Antibody replacements at the surface of a Haloferuviridae endonuclease

Target, an endonuclease from unclassified Haloferuviridae (possibly a single domain of it): MTDKANRVYHSWLQSLSQAGWNADKVDSIKFNHGSETAKHQHAKVATAHILRNAGYRIDTEVTHPERGEIDVIAIPTKESQEPFAVELETSPTPETTQDKLERYYDGTPFVECYVVNLSKVGTDVIEMRKDIQMQL

Starting binder, an antibody Fv: VH: QVHLEESGGGLVKPGGSLRLSCVASGFTFSDYWMSWIRQAPGKGLEWLSYINPDGSSMSNADSMKGRFTISRDNARSSLYLQVHSLRVEDTAVYYCARSNDEVLPPRGAFDHWGQGTLVTVSS VL: QSALTQPPSASGTPGQRVTISCSGSSSNIAISNVHWYQQLPGTAPKLLIYSNNKRPSGVPDRFSGSRSGTSASLAISGLRSEDEADYYCAAWDQYLNVYVFGTGTKVTVL

Predicted starting complex, target first:
Amino acid sequence: MTDKANRVYHSWLQSLSQAGWNADKVDSIKFNHGSETAKHQHAKVATAHILRNAGYRIDTEVTHPERGEIDVIAIPTKESQEPFAVELETSPTPETTQDKLERYYDGTPFVECYVVNLSKVGTDVIEMRKDIQMQL
Amino acid sequence: QVHLEESGGGLVKPGGSLRLSCVASGFTFSDYWMSWIRQAPGKGLEWLSYINPDGSSMSNADSMKGRFTISRDNARSSLYLQVHSLRVEDTAVYYCARSNDEVLPPRGAFDHWGQGTLVTVSS
Amino acid sequence: QSALTQPPSASGTPGQRVTISCSGSSSNIAISNVHWYQQLPGTAPKLLIYSNNKRPSGVPDRFSGSRSGTSASLAISGLRSEDEADYYCAAWDQYLNVYVFGTGTKVTVL
């Protein structure tokens, strides 16, 4: 990663931390102990790899003491980009998605939340990656 | 300079088929998601289909299901739309367009468009 | 096919500010970025605004965009005769899995 890309990345990490998000300072994939289904885990890894291939650095299971936990965040390495969240949900609705965006991200550096509908995602690894790519 | 040029339009009878082509230049075609969009005379824009950079994944609007097939040939920097079972309501100018995001396509904007090719479906 | 709702027309005199609304839903505008396209008479569409409020290179800063709730807005300040065109908003609809364009607004410069 170039010096410029590294400065952009760390500038966003600082902004997220100032807004209360506990992002790991390492581009990482984490699993939720005890409550995460295998499909959700696989989808998280596929999402993270898609975002890394797009030039983002990622973190997963990102917590906020008052707002909750985000499945995946994308942190830009380019000045023209802004951070966003990805939620992996079995049966999201437009209303519940909008409520989550307002509750979790309003007033923080995140400008978007992308929702991956897991009910439209297969369980085969190759198929899953394609299905998630089409939703991002 | 990015350039997209559509061809293959023309007059066709209902039930007929056409293959539309779009030749790209001035950018690395194989890095980009591509779409087809159409515009009926005097009407607005309608998105039809997109295809990912290597051509392995594609999606169509529900109204186009089964009649339209998008494909690409990266060696020729070309995008295609095969249209079957044409109806009068398919009369439109058909545009090819490049997504502005190389890897995250459905949410991106179309930053370059061709000039379009006219398909007229008439008895 | 679904469409985002725009007023069919808008007008102003040279130098005035014109705004164009774009109304969508919780499945598209509320959760997806909004883009705007300008279509001059007899030409292909051209990207005008992307990701709610960003201008591509070559688009003057008198064009601006915003998104709030299920709606978006395009503003043209300092209206010029060359701005006479059709304008379309667009967004991805996450539940229909389609890219949705607005109904279009014809801007007339008086």
């Amino acid at each position: 990663m170039t010096d410029k890309a590294n400065r952009v990345y760390h500038s966003w990490l600082q902004s997220l931390s100032q807004a209360g998000w506990n992002a790991d300072k390492v581009d990482s994939i984490k699993f939720n102990h005890g409550s995460e289904t295998a499909k959700h885990q696989h989808a998280k890894v596929a999402t993270a790899h898609i975002l890394r291939n797009a030039g983002y650095r990622i973190d997963t299971e990102v917590t906020h003491p008052e707002r909750g936990e985000i499945d995946v965040i994308a942190i830009p390495t380019k000045e023209s980009q802004e951070p966003f969240a990805v939620e992996l949900e079995t049966s999201p609705t437009p209303e519940t998605t909008q409520d989550k965006l307002e509750r979790y991200y309003d007033g923080t550096p995140f400008v978007e939340c992308y929702v991956v509908n897991l009910s439209k995602v297969g369980t085969d690894v190759i198929e899953m990656r394609k299905d998630i790519q089409m939703q991002l | 300079q990015v350039h997209l040029e559509e061809s293959g339009g023309g007059l066709v009878k209902p039930g007929g088929s056409l293959r539309l082509s779009c030749v790209a230049s001035g950018f690395t075609f194989s890095d980009y998601w591509m779409s087809w969009i159409r515009q009926a005379p005097g009407k607005g824009l309608e998105w039809l289909s997109y295809i990912n950079p290597d051509g392995s994944s594609m999606s169509n609007a529900d109204s186009m299901k089964g009649r339209f097939t998008i494909s690409r040939d990266n060696a020729r920097s070309s995008l295609y739309l095969q249209v079957h079972s044409l109806r009068v309501e398919d009369t439109a100018v058909y545009y090819c367009a490049r997504s502005n995001d190389e890897v995250l396509p459905p949410r991106g904007a179309f930053d370059h468009w061709g000039q379009g090719t006219l398909v007229t479906v008439s008895s | 096919q679904s469409a985002l709702t725009q007023p069919p027309s808008a007008s102003g005199t040279p130098g005035q500010r014109v705004t164009i609304s774009c109304s969508g839903s919780s499945s598209n505008i509320a959760i997806s970025n909004v883009h705007w396209y300008q279509q001059l008479p007899g030409t292909a569409p051209k990207l005008l605004i992307y990701s709610n409020n960003k201008r591509p290179s070559g688009v003057p800063d008198r064009f601006s965009g915003s998104r709030s709730g299920t709606s978006a807005s395009l503003a043209i300040s300092g209206l010029r005769s060359e701005d006479e065109a059709d304008y379309y908003c667009a967004a991805w609809d996450q539940y229909l899995n389609v890219y949705v364009f607005g109904t279009g607004t014809k801007v007339t410069v008086l």

Binder residues carry the prefix H: or L: for the heavy or light chain, and target residues have no prefix. Numbering runs sequentially along each chain rather than by an antibody scheme. All structures and binding effects described here come from prediction, not measurement.

In the starting model, H:W33 and H:Y50 rest on M134, near the end of the target chain. CDR-H3 sets H:V103 against A54 and H:L104 among the hydrophobic L51, Y56, F84 and L136. On the light chain, CDR-L1 lies along the helix bearing P94, T97 and Q98, while L:N33 hydrogen-bonds to the strand residue E112. L:K54 forms a salt bridge with E82, and L:Y95 covers P92, T93 and P94. Each mutant is built on, and compared with, the best design so far, called the template.

Could you say whether L:S26E, in CDR-L1, is likely to hurt the interaction with the target?

Result: Yes, it is predicted to hurt, and the template stays. L:S26 sits against P94 and Q98. Glutamate adds length and negative charge near the acidic E95, which may be unwelcome, but the mutant cannot be placed reliably on the target, so this explanation is tentative.

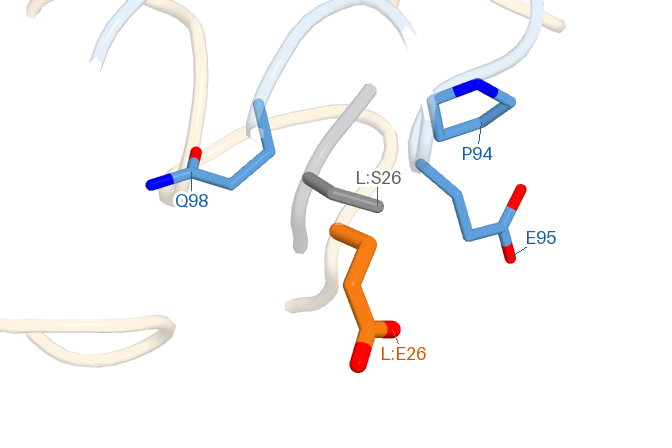
L:S26E beside P94, E95 and Q98, with the old side chain gray, the new one orange and target residues blue. These views use one predicted model apiece and draw its polar contacts as dashes; a bond that most other predictions lack is treated as absent in the text.

How would you categorise L:S32R, also in CDR-L1: affinity-enhancing, affinity-reducing or affinity-neutral?

Result: Strongly affinity-enhancing in the prediction, and this mutant becomes the template. Serine only grazes E112, whereas arginine forms a salt bridge with it and lies against Y114. A long side chain ending in a flat, positive guanidinium group seems well matched to an acid and an aromatic ring close together. Elsewhere, H:S57 and H:R107 gain contacts with M134, while H:R107 leaves Y114 and L:S26 and L:S27 leave P94.

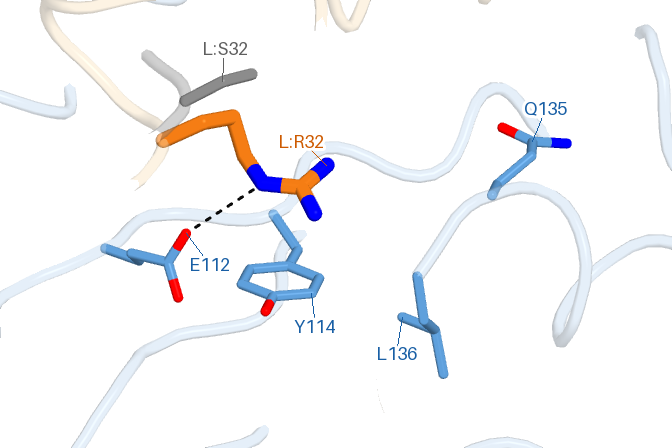
L:S32R with E112, Y114, Q135 and L136.

In your opinion, does L:R32G push the affinity of the binder up or down?

Result: Down, by a large predicted margin, so arginine is kept. Glycine has no side chain to pair with E112 or cover Y114, and it may also loosen the loop. No trustworthy pose emerges, leaving the mutant's contacts unknown.

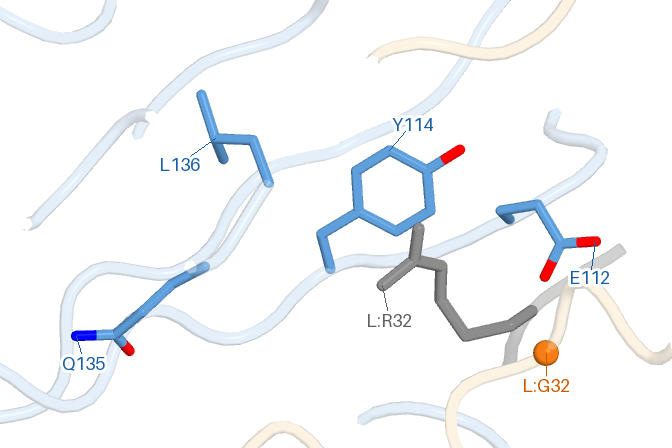
L:R32G with E112, Y114, Q135 and L136.

Should L:R32W be avoided?

Result: Yes, predicted binding drops sharply, and the template is unchanged. Tryptophan could in principle pack on Y114, but it cannot replace the salt bridge to E112. The binding arrangement is again uncertain, so we can only infer that aromatic bulk is a poor substitute for arginine.

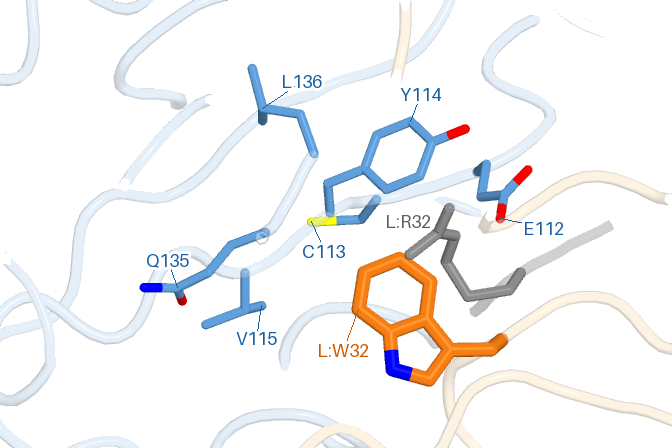
L:R32W with E112, C113, Y114, V115, Q135 and L136.

Would H:P106T, in CDR-H3, hurt how this binder sticks to the target?

Result: No, it is predicted to help, and it joins L:S32R in the template. Proline makes only marginal contact with Q133. Threonine packs against L136, the last residue of the target sequence, and hydrogen-bonds to its backbone through both main chain and side chain. Proline has neither a backbone NH nor a hydroxyl, which plausibly explains the gain. H:R107 also trades its contacts with M134, Q135 and L136 for a hydrogen bond to Y56, and L:R32 gains packing on E112 and a hydrogen bond to Y114.

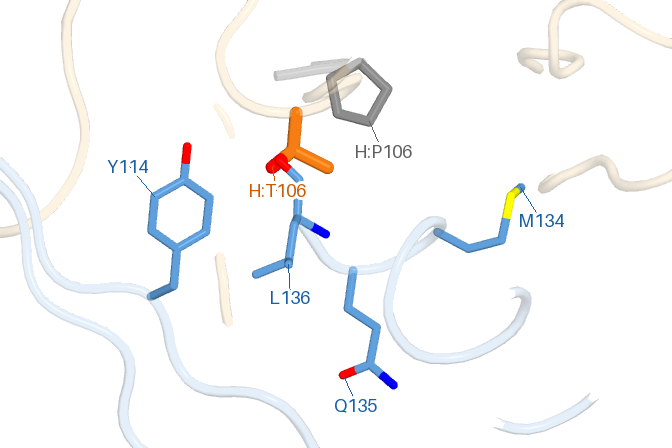
H:P106T with Y114, M134, Q135 and L136, the old binder laid onto the new pose.

Would L:Y95F, in CDR-L3, be likely to compromise the binder's hold on the target?

Result: Unlikely; the predicted hold stays about the same, and the template keeps tyrosine. Phenylalanine preserves the packing on P92, T93 and P94, and rests against T97 instead of hydrogen-bonding to it. The tyrosine hydroxyl apparently adds little, perhaps because water could satisfy the same groups.

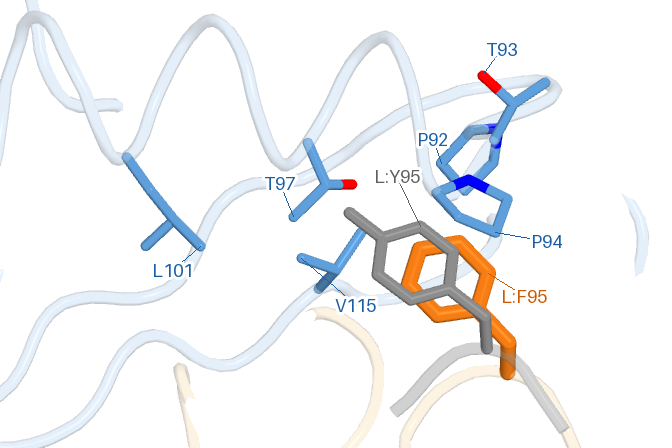
L:Y95F with P92, T93, P94, T97, L101 and V115.

Could you say whether H:P105I in CDR-H3, together with L:R32K, is likely to hurt the interaction?

Result: Yes, the pair is predicted to hurt it badly, and neither replacement is adopted. H:P105 packs on L136, which isoleucine scarcely reaches. Lysine still lies against Y114 but loses arginine's hydrogen bond to it and the salt bridge to E112. Both positions give up contacts, so this mutant alone cannot apportion the loss.

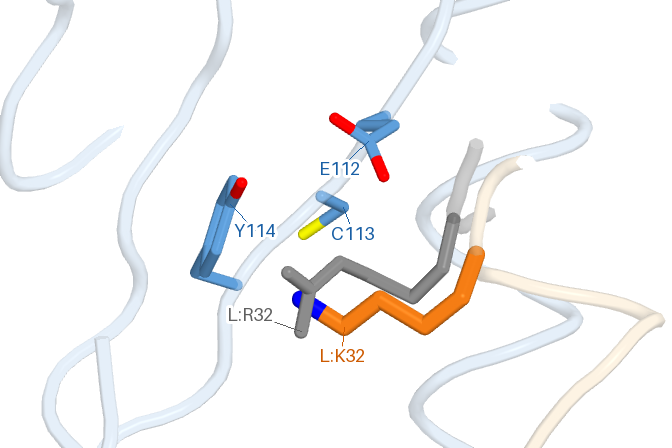
L:R32K, one replacement of the pair, with E112, C113 and Y114.

How would you categorise L:R32K by itself: affinity-enhancing, affinity-reducing or affinity-neutral?

Result: Strongly affinity-reducing in the model, so the template stands. Lysine again keeps only the packing on Y114, although H:P105 picks up a contact with Q133. Positive charge alone seems insufficient: arginine reaches farther and spreads its hydrogen-bond donors over a broad group, probably letting it engage E112 and Y114 together. This replacement is enough to cause a large loss, which leaves the separate effect of H:P105I unknown.

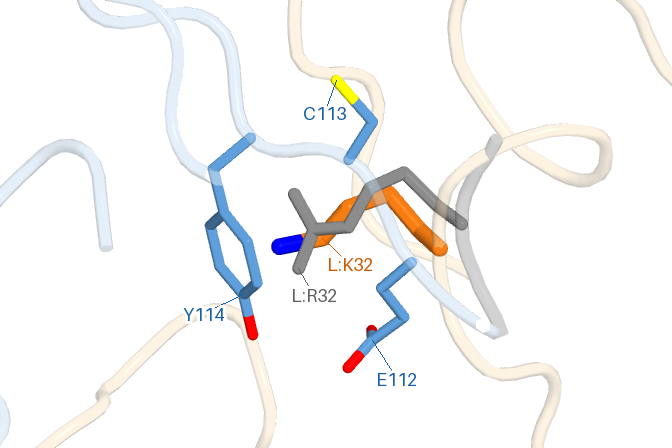
L:R32K with E112, C113 and Y114.

In your opinion, does L:R32I move affinity up or down?

Result: Down steeply, according to the prediction, and arginine remains. Isoleucine touches Y114 but can form neither the hydrogen bond to it nor the salt bridge to E112. New packing elsewhere, including H:L104 on Y56 and H:R107 on Y114, does not compensate, and H:P105 loses L136. As with lysine, covering the ring appears inadequate without arginine's polar interactions.

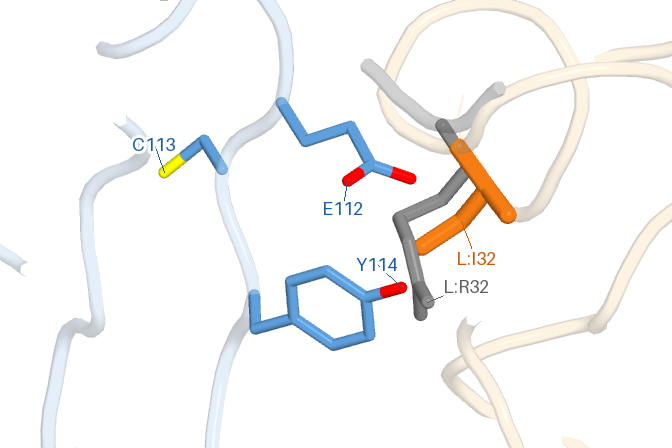
L:R32I with E112, C113 and Y114.

Should H:T106D be avoided?

Result: Yes, computed binding falls a long way, and threonine is kept. The packing and hydrogen bonds with L136 vanish, and aspartate finds no lasting partner on the target. Its negative charge is probably ill suited to backbone oxygens and the end of the target chain, which look for hydrogen-bond donors. The disturbance spreads along CDR-H3, with H:L104 losing L51 and L136, and H:R107 losing its bond to Y56.

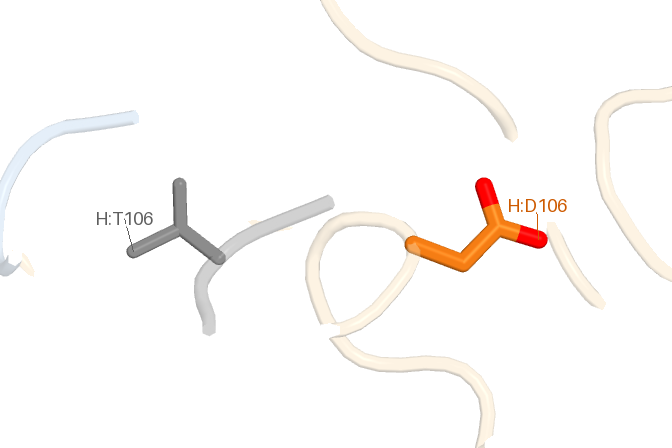
H:T106D, the old binder laid onto the new pose, with no target residue near enough to be drawn.

Would H:T106W hurt how the binder sticks to the target?

Result: Yes, it is predicted to hurt a great deal, and the template stays. Tryptophan gives up threonine's bonds to L136 and packs on I50 and Q133 instead. H:R107 regains backbone bonds to M134 and L136, but H:V103 loses A54 and its bond to Q133, and H:L104 loses L51. The large ring seems to displace the loop, so new hydrophobic contacts come at the expense of the existing fit.

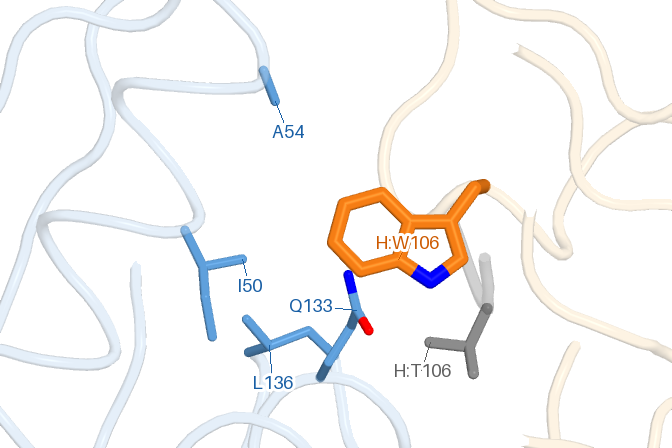
H:T106W with I50, A54, Q133 and L136, the old binder laid onto the new pose.

Would H:V103Q, in CDR-H3, be likely to compromise the hold on the target?

Result: Unlikely; the modelled hold hardly changes, and valine stays in the template. Valine packs on the helix residues N53 and A54, while its backbone hydrogen-bonds to Q133. Glutamine retains the A54 contact and the backbone bond, and turns the N53 contact into a hydrogen bond. That bond may only repay the cost of taking polar groups out of water.

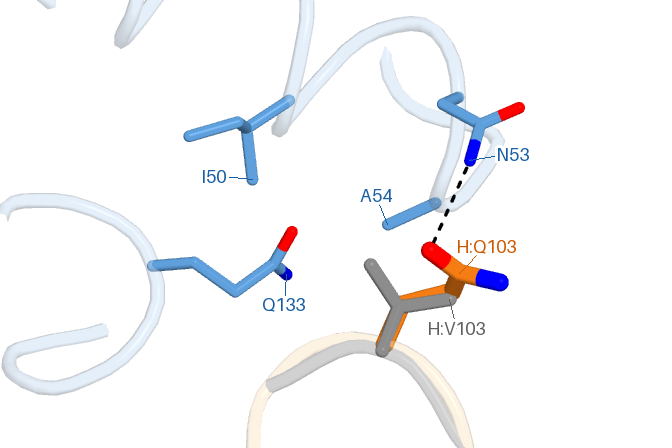
H:V103Q with I50, N53, A54 and Q133.

Could you say whether L:Y95I is likely to hurt the interaction?

Result: No, the predicted interaction is much the same, and the template is unchanged. Isoleucine still packs on P92 and T93 but gives up P94 and the hydrogen bond to T97. Meanwhile L:A30 gains L101 and H:T106 gains Q135, which may offset this. Taken with phenylalanine, it suggests that a hydrophobic side chain serves here, aromatic or not.

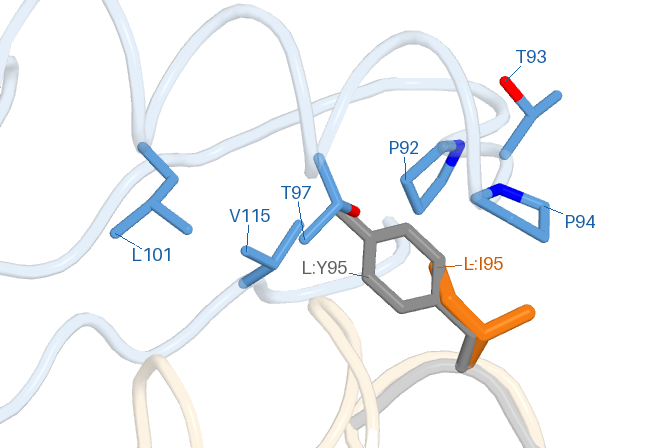
L:Y95I with P92, T93, P94, T97, L101 and V115.

How would you categorise H:V103M: affinity-enhancing, affinity-reducing or affinity-neutral?

Result: Affinity-neutral in the prediction, so valine remains. Methionine reproduces the packing on N53 and A54 and the backbone bond to Q133, and its extra length finds no new partner. Valine, glutamine and methionine all share that backbone bond, which may be why the side chain matters so little.

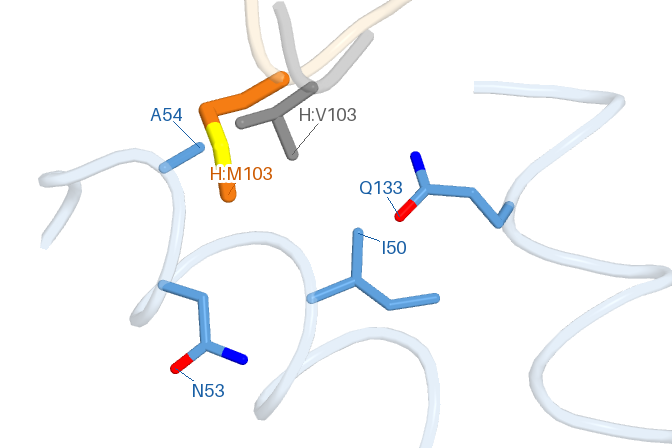
H:V103M with I50, N53, A54 and Q133.

In your opinion, do L:I31S in CDR-L1 and L:N97L in CDR-L3 together push affinity up or down?

Result: Up, according to the model, and both enter the template. Serine at L:31 gives up isoleucine's packing on C113 but keeps the L101 contact and the backbone-to-backbone hydrogen bond with C113. L:N97 only brushes K120, whereas leucine packs against K120 and Q135, probably along the nonpolar stretches of their side chains. H:T106 also gains a hold on Q135 and L:S26 bonds to the backbone of P94, while L:Y95 loses P92 and its bond to T97. Neither replacement is tested alone, so the gain belongs to the pair.

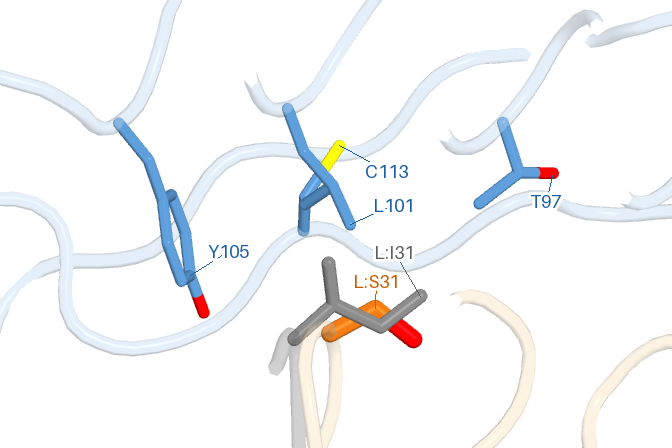
L:I31S, one replacement of the pair, with T97, L101, Y105 and C113.

The best design overall carries L:S32R, H:P106T, L:I31S and L:N97L. It is predicted to bind far better than the starting antibody, and its interface is modelled with confidence.

Final binder: VH: QVHLEESGGGLVKPGGSLRLSCVASGFTFSDYWMSWIRQAPGKGLEWLSYINPDGSSMSNADSMKGRFTISRDNARSSLYLQVHSLRVEDTAVYYCARSNDEVLPTRGAFDHWGQGTLVTVSS VL: QSALTQPPSASGTPGQRVTISCSGSSSNIASRNVHWYQQLPGTAPKLLIYSNNKRPSGVPDRFSGSRSGTSASLAISGLRSEDEADYYCAAWDQYLLVYVFGTGTKVTVL

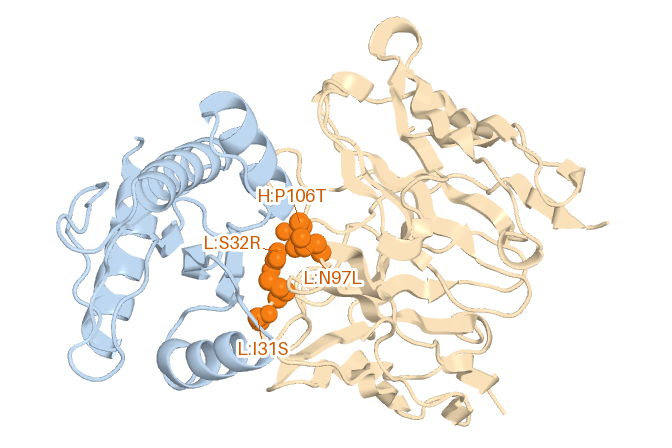
The whole final complex, with the target pale blue, the binder pale orange and side chains that differ from the start shown as orange spheres.

Against this target, the predictions most clearly favor arginine at L:32, engaging E112 and Y114, and the small, uncharged threonine at H:106, hydrogen-bonding to the backbone of Q135 and L136. They also favor serine at L:31 combined with leucine at L:97. L:95 accepts any of the hydrophobic side chains tried, and H:103 tolerates valine, glutamine or methionine with its backbone bond intact.

Other parts of the final modelled interface are not tested by replacement. H:W33 and H:Y50 cover M134, H:L104 packs among L51, A54 and L136, and L:Q94 bonds to the backbone of C113 and V115. L:N33 and H:R107 join L:R32 at E112, and L:K54 pairs with E82.

The predictions argue against giving up arginine at L:32, even for lysine, against negative charge or a bulky ring at H:106 and, with less structural certainty, against glutamate at L:26. Overall they favor side chains that reach the target's acidic groups and exposed backbone while leaving the packing of CDR-H3 in place.